Biochemist: The target is an NfeD-like C-terminal domain-containing protein from Mycobacterium: MSDALAIGCVGKLVVATRGDRGPGEVLVTVRGSKETFLAWSDDPLPKGSMVLVVETRGGRTVVVEPWNE

The starting nanobody, numbered sequentially along its chain, is: QVQLVESGGGLVQPGGSLRLSCVASGFTFSIDSNIVMGWFRQAPGKEREGLSLIKIGRSGSTSYSDSVKGRFTISRDNAKNTVYLQMNSLKPEDTAVYYCVANLDEGGEGDQYWGQGTQVTVSS

This is the structural model for those sequences.
């Protein structure tokens, strides 16, 4: 339940993603609570990037994409 | 005040199609806005599952969960303040209450709104 509520939220990377080589970390505000998730993306995205959460994978892990393309 | 009203649910046979609508009020779809709309569902005894998202703004980009990719299509009509979910090749496991969701990211506050849901039943 709680992880799925992150889908559709915009967050900010606090640790860069490395594409398929490894996750980063995203900070998202979900219903007023700040939550940190492990974040995967197709392409590497630098720390500080604004991202959209598009999927959850369990274990506090999400898939993100760039918010501004 | 923000309201989301889903419609278009019902009983359908396996392999059939339905089109859900979600009419938003209390805010306006704009290509300059940071609004993300989407569809979730919840089957009895299961957790809510995110299905599809659409950016209302200029790009109009979409995303889909693996469970529905290729079968469901999200779309929008900004003039009607409405998003749609076209559901094709429906299976019994698609039986659920379908919810429309809006995320209004005004300064990163995480404002999220949910509709009341519409029942979809896929059965012989």
């Amino acid at each position: 339940m709680s992880d799925a509520l992150a889908i559709g939220c915009v967050g900010k990377l606090v640790v860069a993603t490395r594409g398929d080589r490894g996750p980063g970390e995203v900070l998202v505000t979900v219903r007023g609570s700040k939550e940190t998730f492990l974040a995967w993306s197709d392409d590497p995205l630098p720390k500080g990037s604004m991202v959209l959460v598009v999927e959850t994978r369990g274990g506090r892990t999400v898939v993100v994409e760039p918010w501004n393309e | 005040q923000v309201q989301l009203v889903e419609s278009g649910g019902g009983l359908v046979q396996p392999g059939g199609s339905l089109r859900l609508s979600c009419v938003a009020s209390g805010f306006t779809f704009s290509i300059d806005s940071n609004i993300v709309m989407g569809w979730f569902r919840q089957a009895p005894g299961k957790e809510r599952e995110g299905l599809s998202l659409i950016k209302i703004g200029r790009s109009g980009s979409t995303s889909y969960s693996d469970s529905v990719k290729g079968r469901f299509t999200i779309s929008r009509d900004n003039a009607k303040n409405t998003v749609y979910l076209q559901m094709n090749s429906l299976k019994p496991e698609d039986t659920a209450v379908y919810y429309c969701v809006a995320n209004l990211d005004e300064g990163g506050e995480g404002d999220q709104y949910w509709g009341q849901g519409t029942q979809v039943t896929v059965s012989s």

Structural biologist: All structures and binding effects here are model predictions, and experiments might show something different.

Biochemist: What does the first step, Q112G in the binder's CDR3, do?

Structural biologist: The modelled interaction gets weaker. Gln112 only brushes the target's Leu5, Ile7, Cys9 and Arg31, and the glycine variant cannot be placed reliably. Glycine may leave the loop too flexible. The start remains the reference, our best design so far.

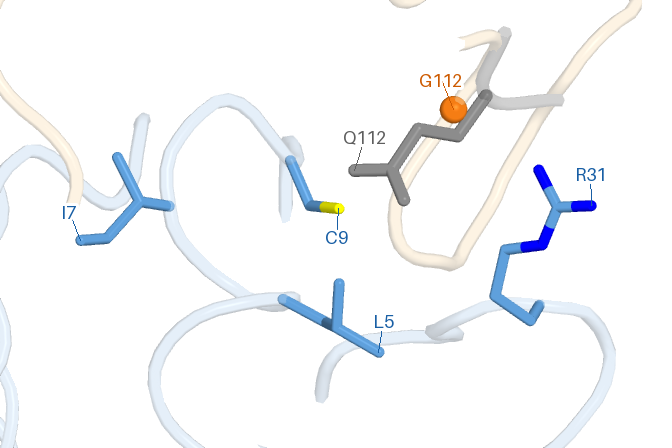
Q112G laid onto the earlier pose, with the old side chain gray, the new residue orange, and target Leu5, Ile7, Cys9 and Arg31 blue. Only one of the repeated predictions is pictured each time, with dashes for its possible hydrogen bonds; the discussion ignores those that don't recur across predictions.

Biochemist: What about N34M in CDR1 with D105I in CDR3?

Structural biologist: The modelled interaction gets much stronger, and this becomes the reference. Met34 rests against the target's Trp67, as asparagine does. Ile105 keeps aspartate's contact with target Val10 and also reaches Trp67. Nonpolar side chains probably suit this greasy patch better, though neither swap can be credited alone.

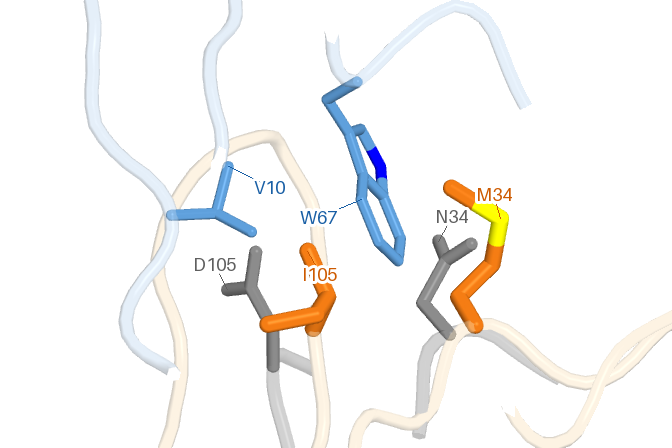
D105I and N34M with target Val10 and Trp67.

Biochemist: And adding S59K in CDR2 and G108I in CDR3?

Structural biologist: They strengthen the modelled interaction, so both carry forward. Lys59 lies against target Glu69, replacing serine's hydrogen bond. Where Gly108 grazes the target's Val10 and Met50, Ile108 meets Gly11, Lys12, Leu27 and Met50, and its backbone hydrogen-bonds to Thr29. Wider coverage could help, as could a positive charge near the glutamate.

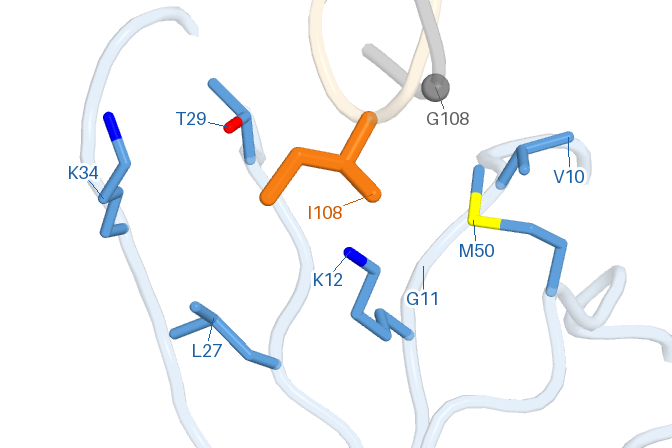
G108I with target Gly11, Lys12, Leu27, Thr29 and Met50.

Biochemist: How does L53F in CDR2 fare with G107W in CDR3?

Structural biologist: The modelled interaction is far weaker. In the reference, Leu53 sits against the target's Ile7, Gly8 and Val54, while Gly107 skims Val10 and Met50. The variant has no dependable pose, so crowding by either ring is only a guess.

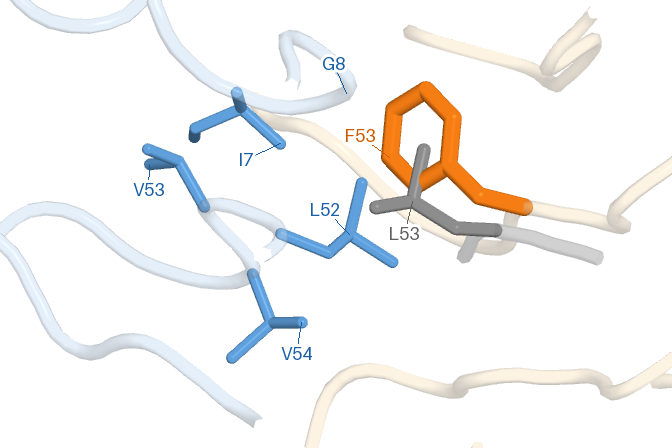
L53F with target Ile7, Gly8 and Val54.

Biochemist: Suppose CDR3 takes N103G and G107N.

Structural biologist: That greatly weakens the modelled interaction. Asn103 hydrogen-bonds to the backbone of target Gly8, whereas neither new residue holds a lasting contact. The binder's Ile108 also loses target Leu27 and its bond to Thr29, which suggests that the loop loosens beyond the swapped positions.

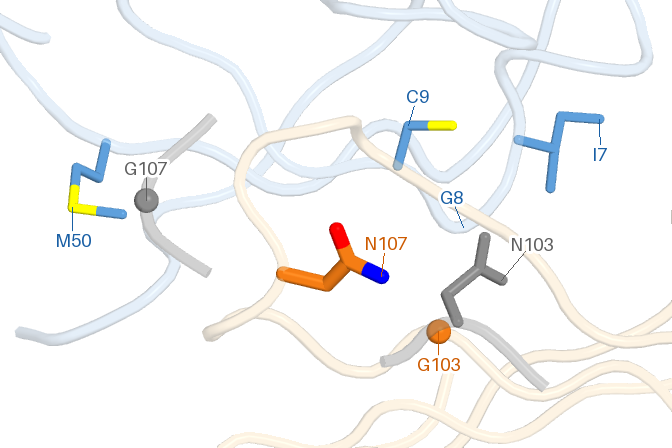
N103G and G107N with target Ile7, Gly8, Cys9 and Met50.

Biochemist: What happens with G110N alone, further along CDR3?

Structural biologist: The modelled interaction gets stronger, giving a new reference. Gly110 has no persistent contact, but Asn110 nestles against the target's Cys9 and Val30 and hydrogen-bonds to the backbone of Val10 and Thr29. Its own backbone pairs with those of Thr29 and Arg31. Nearby, binder Glu109 and Gln112 gain bonds to the target's backbone, although Ile108 loses much of its packing. An amide both donates and accepts hydrogen bonds, which probably suits these strands.

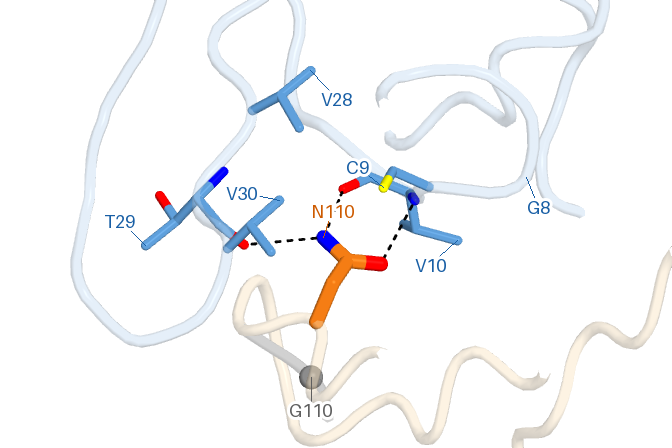
G110N with target Cys9, Val10, Thr29 and Val30.

Biochemist: What if N110S follows, together with M34K?

Structural biologist: A weaker modelled interaction results, and the binder changes position. Lys34 leaves target Trp67 for a salt bridge with Asp43, while Ser110 bonds to the target's backbone at Pro66, Trp67 and Asn68. Serine may be too short to hold asparagine's network, but the rearrangement makes the cause hard to assign.

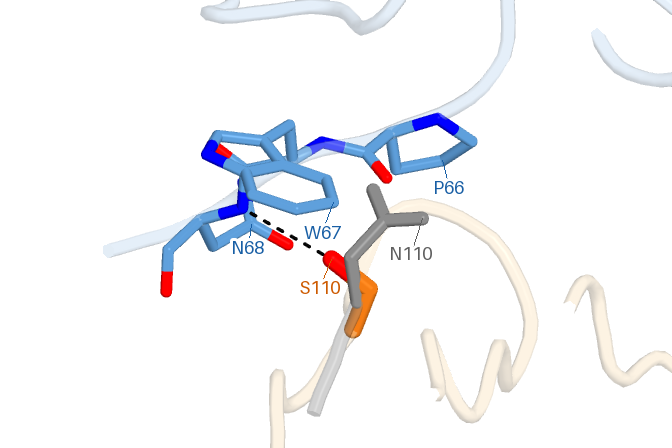
N110S, with the old binder laid onto the new pose, beside target Pro66, Trp67 and Asn68.

Biochemist: How about K55M in CDR2 with I108H?

Structural biologist: The modelled interaction is essentially unchanged, so the reference stays. Met55 keeps lysine's contacts with target Leu52 and Trp67 but lacks its salt bridge to Glu65. His108 retains target Met50 and adds Lys12. Lysine's hydrocarbon stem may matter more than its charge, or the swaps may offset each other.

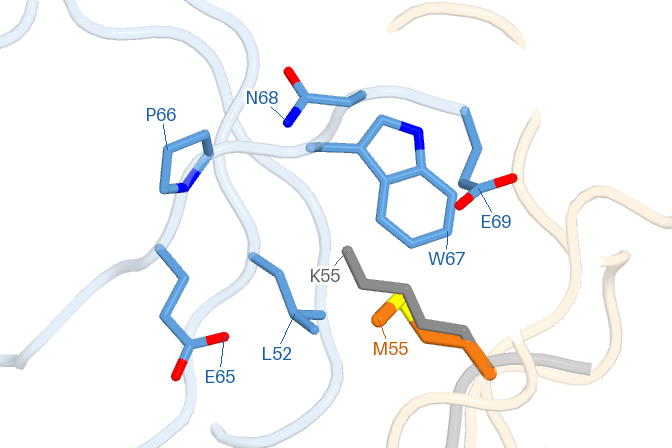
K55M with target Leu52, Glu65 and Trp67.

Biochemist: And V36I in CDR1 with L53H?

Structural biologist: This step leaves the modelled interaction much weaker. Ile36 touches the same target residues as valine: Gly8, Leu52 and Trp67. His53 keeps target Ile7 and Gly8 but loses Val54, and binder Ile105 parts from Trp67. A polar ring may fit this nonpolar surface poorly, or isoleucine's extra bulk may displace its neighbours.

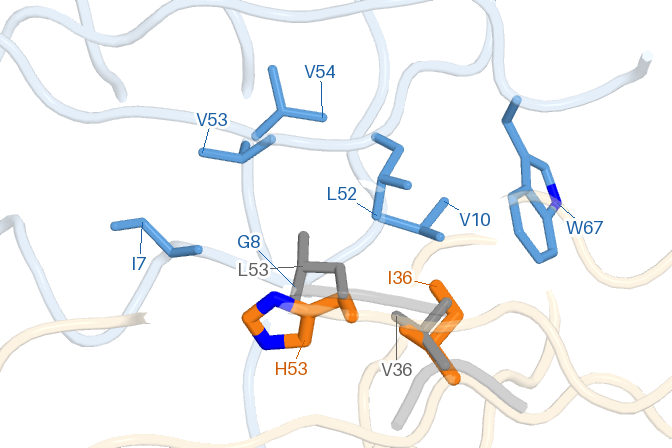
V36I and L53H with target Ile7, Gly8, Leu52, Val54 and Trp67.

Biochemist: What comes of K55I with N103F?

Structural biologist: The modelled interaction weakens sharply. Ile55 still meets target Leu52 and Trp67, without the Glu65 salt bridge. Phe103 lies against target Ile7 and Gly8, but its ring cannot supply asparagine's hydrogen bond. Since the K55M variant tolerates losing that bridge, I suspect position 103, though isoleucine's branching could also matter.

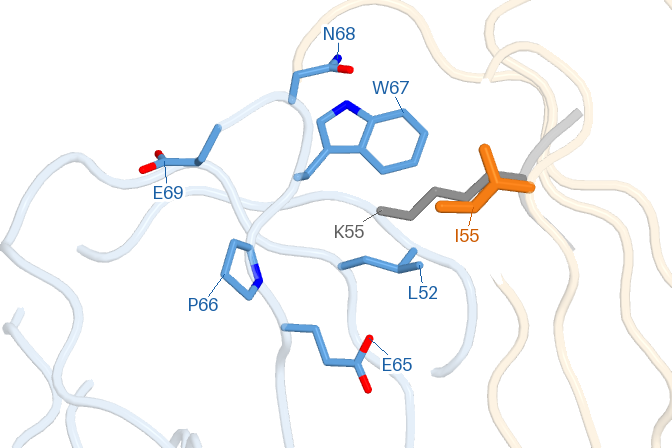
K55I with target Leu52, Glu65 and Trp67.

Biochemist: What about two arginines, V36R and N103R?

Structural biologist: They make the modelled interaction far weaker, and no trustworthy pose emerges. Val36 and Asn103 both adjoin target Gly8 in the reference. Long, positively charged side chains would plausibly be hard to bury so close together.

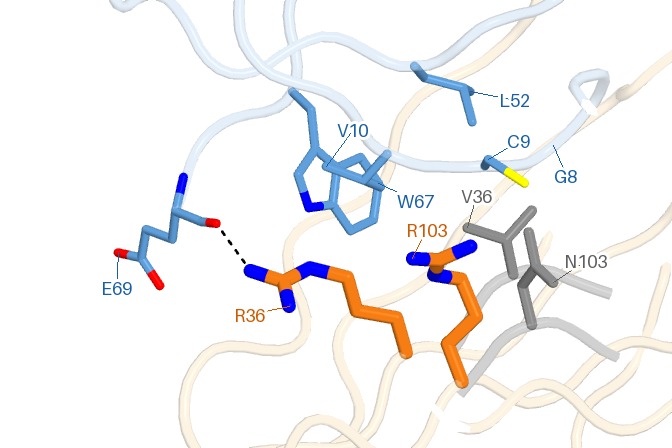
N103R and V36R with target Gly8, Cys9, Leu52 and Trp67.

Biochemist: Where do N110F and Y113W, both in CDR3, lead?

Structural biologist: To a much weaker modelled interaction. Phe110 keeps only target Cys9, with none of asparagine's hydrogen bonds. Tyr113 has just a glancing contact with target Arg31, and tryptophan finds no regular partner. The lost bonds at 110 seem the likelier cause.

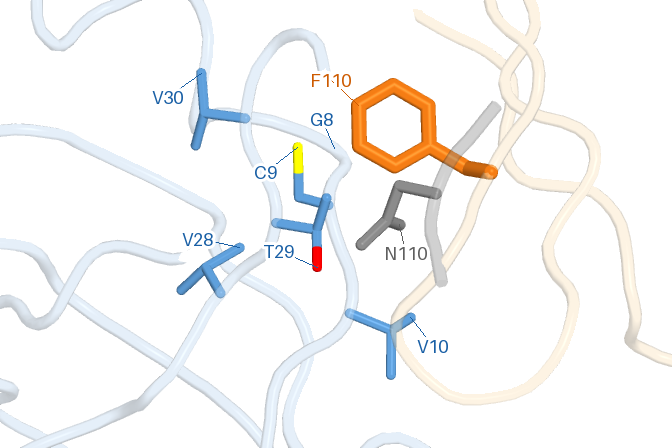
N110F with target Cys9, Val10, Thr29 and Val30.

Biochemist: And M34K again, this time with I108G?

Structural biologist: The modelled interaction holds about level, and the reference stands. Met34's packing against target Trp67 and Ile108's against Met50 both fade to light touches, so the contacts don't explain the result. Apparently neither side chain is essential here, which points toward serine as the trouble in the earlier M34K step.

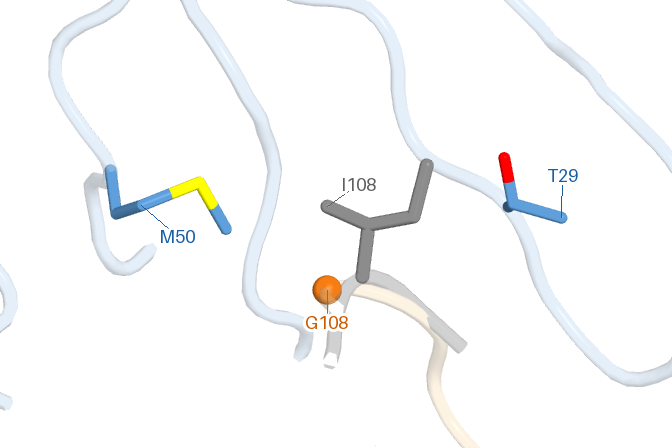
I108G with target Thr29 and Met50.

Biochemist: How do L53E and I105F do?

Structural biologist: The modelled interaction becomes far weaker. Phe105 preserves isoleucine's contacts with target Val10 and Trp67, but Glu53 holds only Ile7, losing Gly8 and Val54. Putting a carboxylate on that nonpolar patch is probably costly, though the larger residue at 105 may contribute.

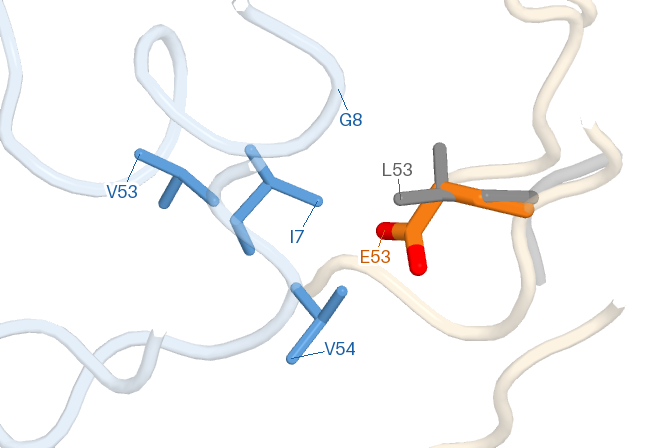
L53E with target Ile7, Gly8 and Val54.

Biochemist: What does N103R with N110L give?

Structural biologist: A large weakening of the modelled interaction. Arg103 stays against target Gly8 and Cys9, but its hydrogen bond moves from the backbone of Gly8 to that of Ile7. Leu110 touches only target Cys9. Leucine is roughly asparagine's size without the polar groups, so filling the space seems insufficient.

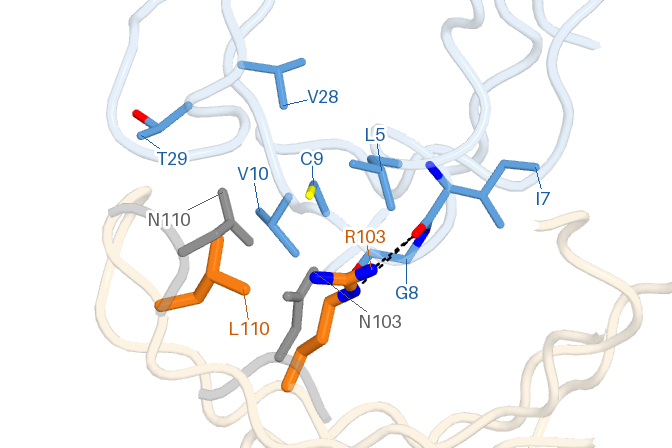
N110L and N103R with target Ile7, Gly8, Cys9, Val10 and Thr29.

Biochemist: And N103T with I108W?

Structural biologist: Here the modelled interaction gets stronger, and the pair joins the reference. Thr103 preserves asparagine's bond to the target's Gly8 backbone and its contact with Cys9. Trp108 extends from target Met50 across Gly11 and Lys12. Binder Met34 also gains Met50, and Gln112 bonds to the backbone of target Ile7. A compact hydrogen-bonding residue and a broad ring may both help, but their shares are unknown.

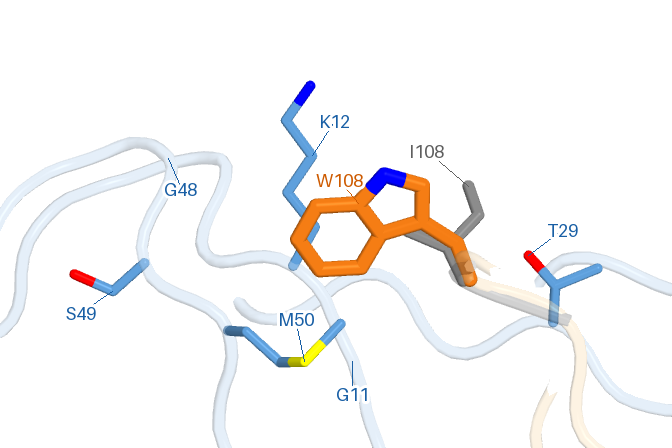
I108W with target Gly11, Lys12 and Met50.

Biochemist: What about G60R in CDR2 with N110D?

Structural biologist: The modelled interaction gets much weaker. Gly60 lightly touches target Glu69, and arginine settles on no partner. Asp110 contacts target Val10 and bonds to its backbone, but the links to Thr29 and Arg31 disappear. Aspartate's charged side chain cannot donate a hydrogen bond, which may undo the network.

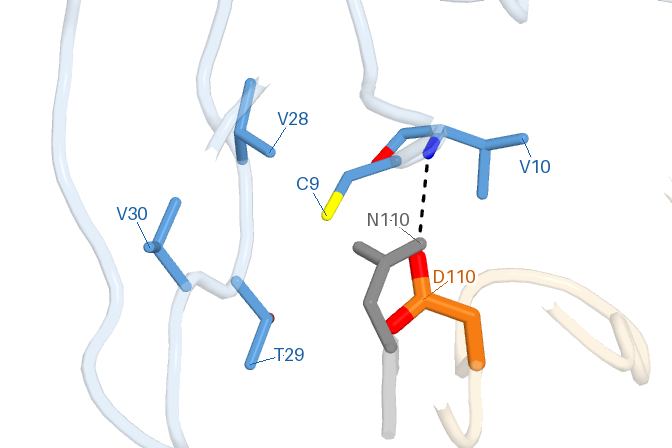
N110D with target Cys9, Val10, Thr29 and Val30.

Biochemist: Which design comes out best overall?

Structural biologist: The one carrying N34M, S59K, N103T, D105I, G108W and G110N, whose modelled interaction is much stronger than the start's and whose interface is confidently predicted: QVQLVESGGGLVQPGGSLRLSCVASGFTFSIDSMIVMGWFRQAPGKEREGLSLIKIGRKGSTSYSDSVKGRFTISRDNAKNTVYLQMNSLKPEDTAVYYCVATLIEGWENDQYWGQGTQVTVSS

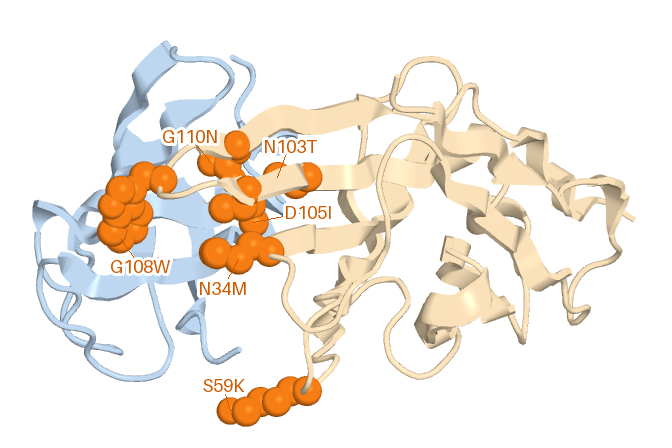
The whole final complex, with the target pale blue, the binder pale orange and side chains that differ from the start as orange spheres.

Biochemist: So what does this target want from a binder?

Structural biologist: The predictions favor a CDR3 that hydrogen-bonds to the target's backbone. Asn110, facing target Val10 and Thr29, is the clearest case, being the only gain from a lone swap. At binder position 103, they favor a small polar residue, threonine or asparagine, that bonds to target Gly8.

Beside those bonds, they favor nonpolar packing: binder Leu53 against target Ile7 and Val54, Val36 against Leu52 and Trp67, and Ile105 against Val10 and Trp67. The binder's Lys55 and Lys59 face the target's acidic Glu65 and Glu69, though the charge at 55 looks dispensable. Met34 and Trp108 add coverage around target Met50, at positions that appear more tolerant.

The designs that fare worst in the predictions put a ring or charge at 53, enlarge 36, replace Gly107, put glycine or a bulky residue at 103, or give up the amide at 110. Those warnings all rest on paired swaps, whereas glycine at 112 weakens the modelled interaction by itself.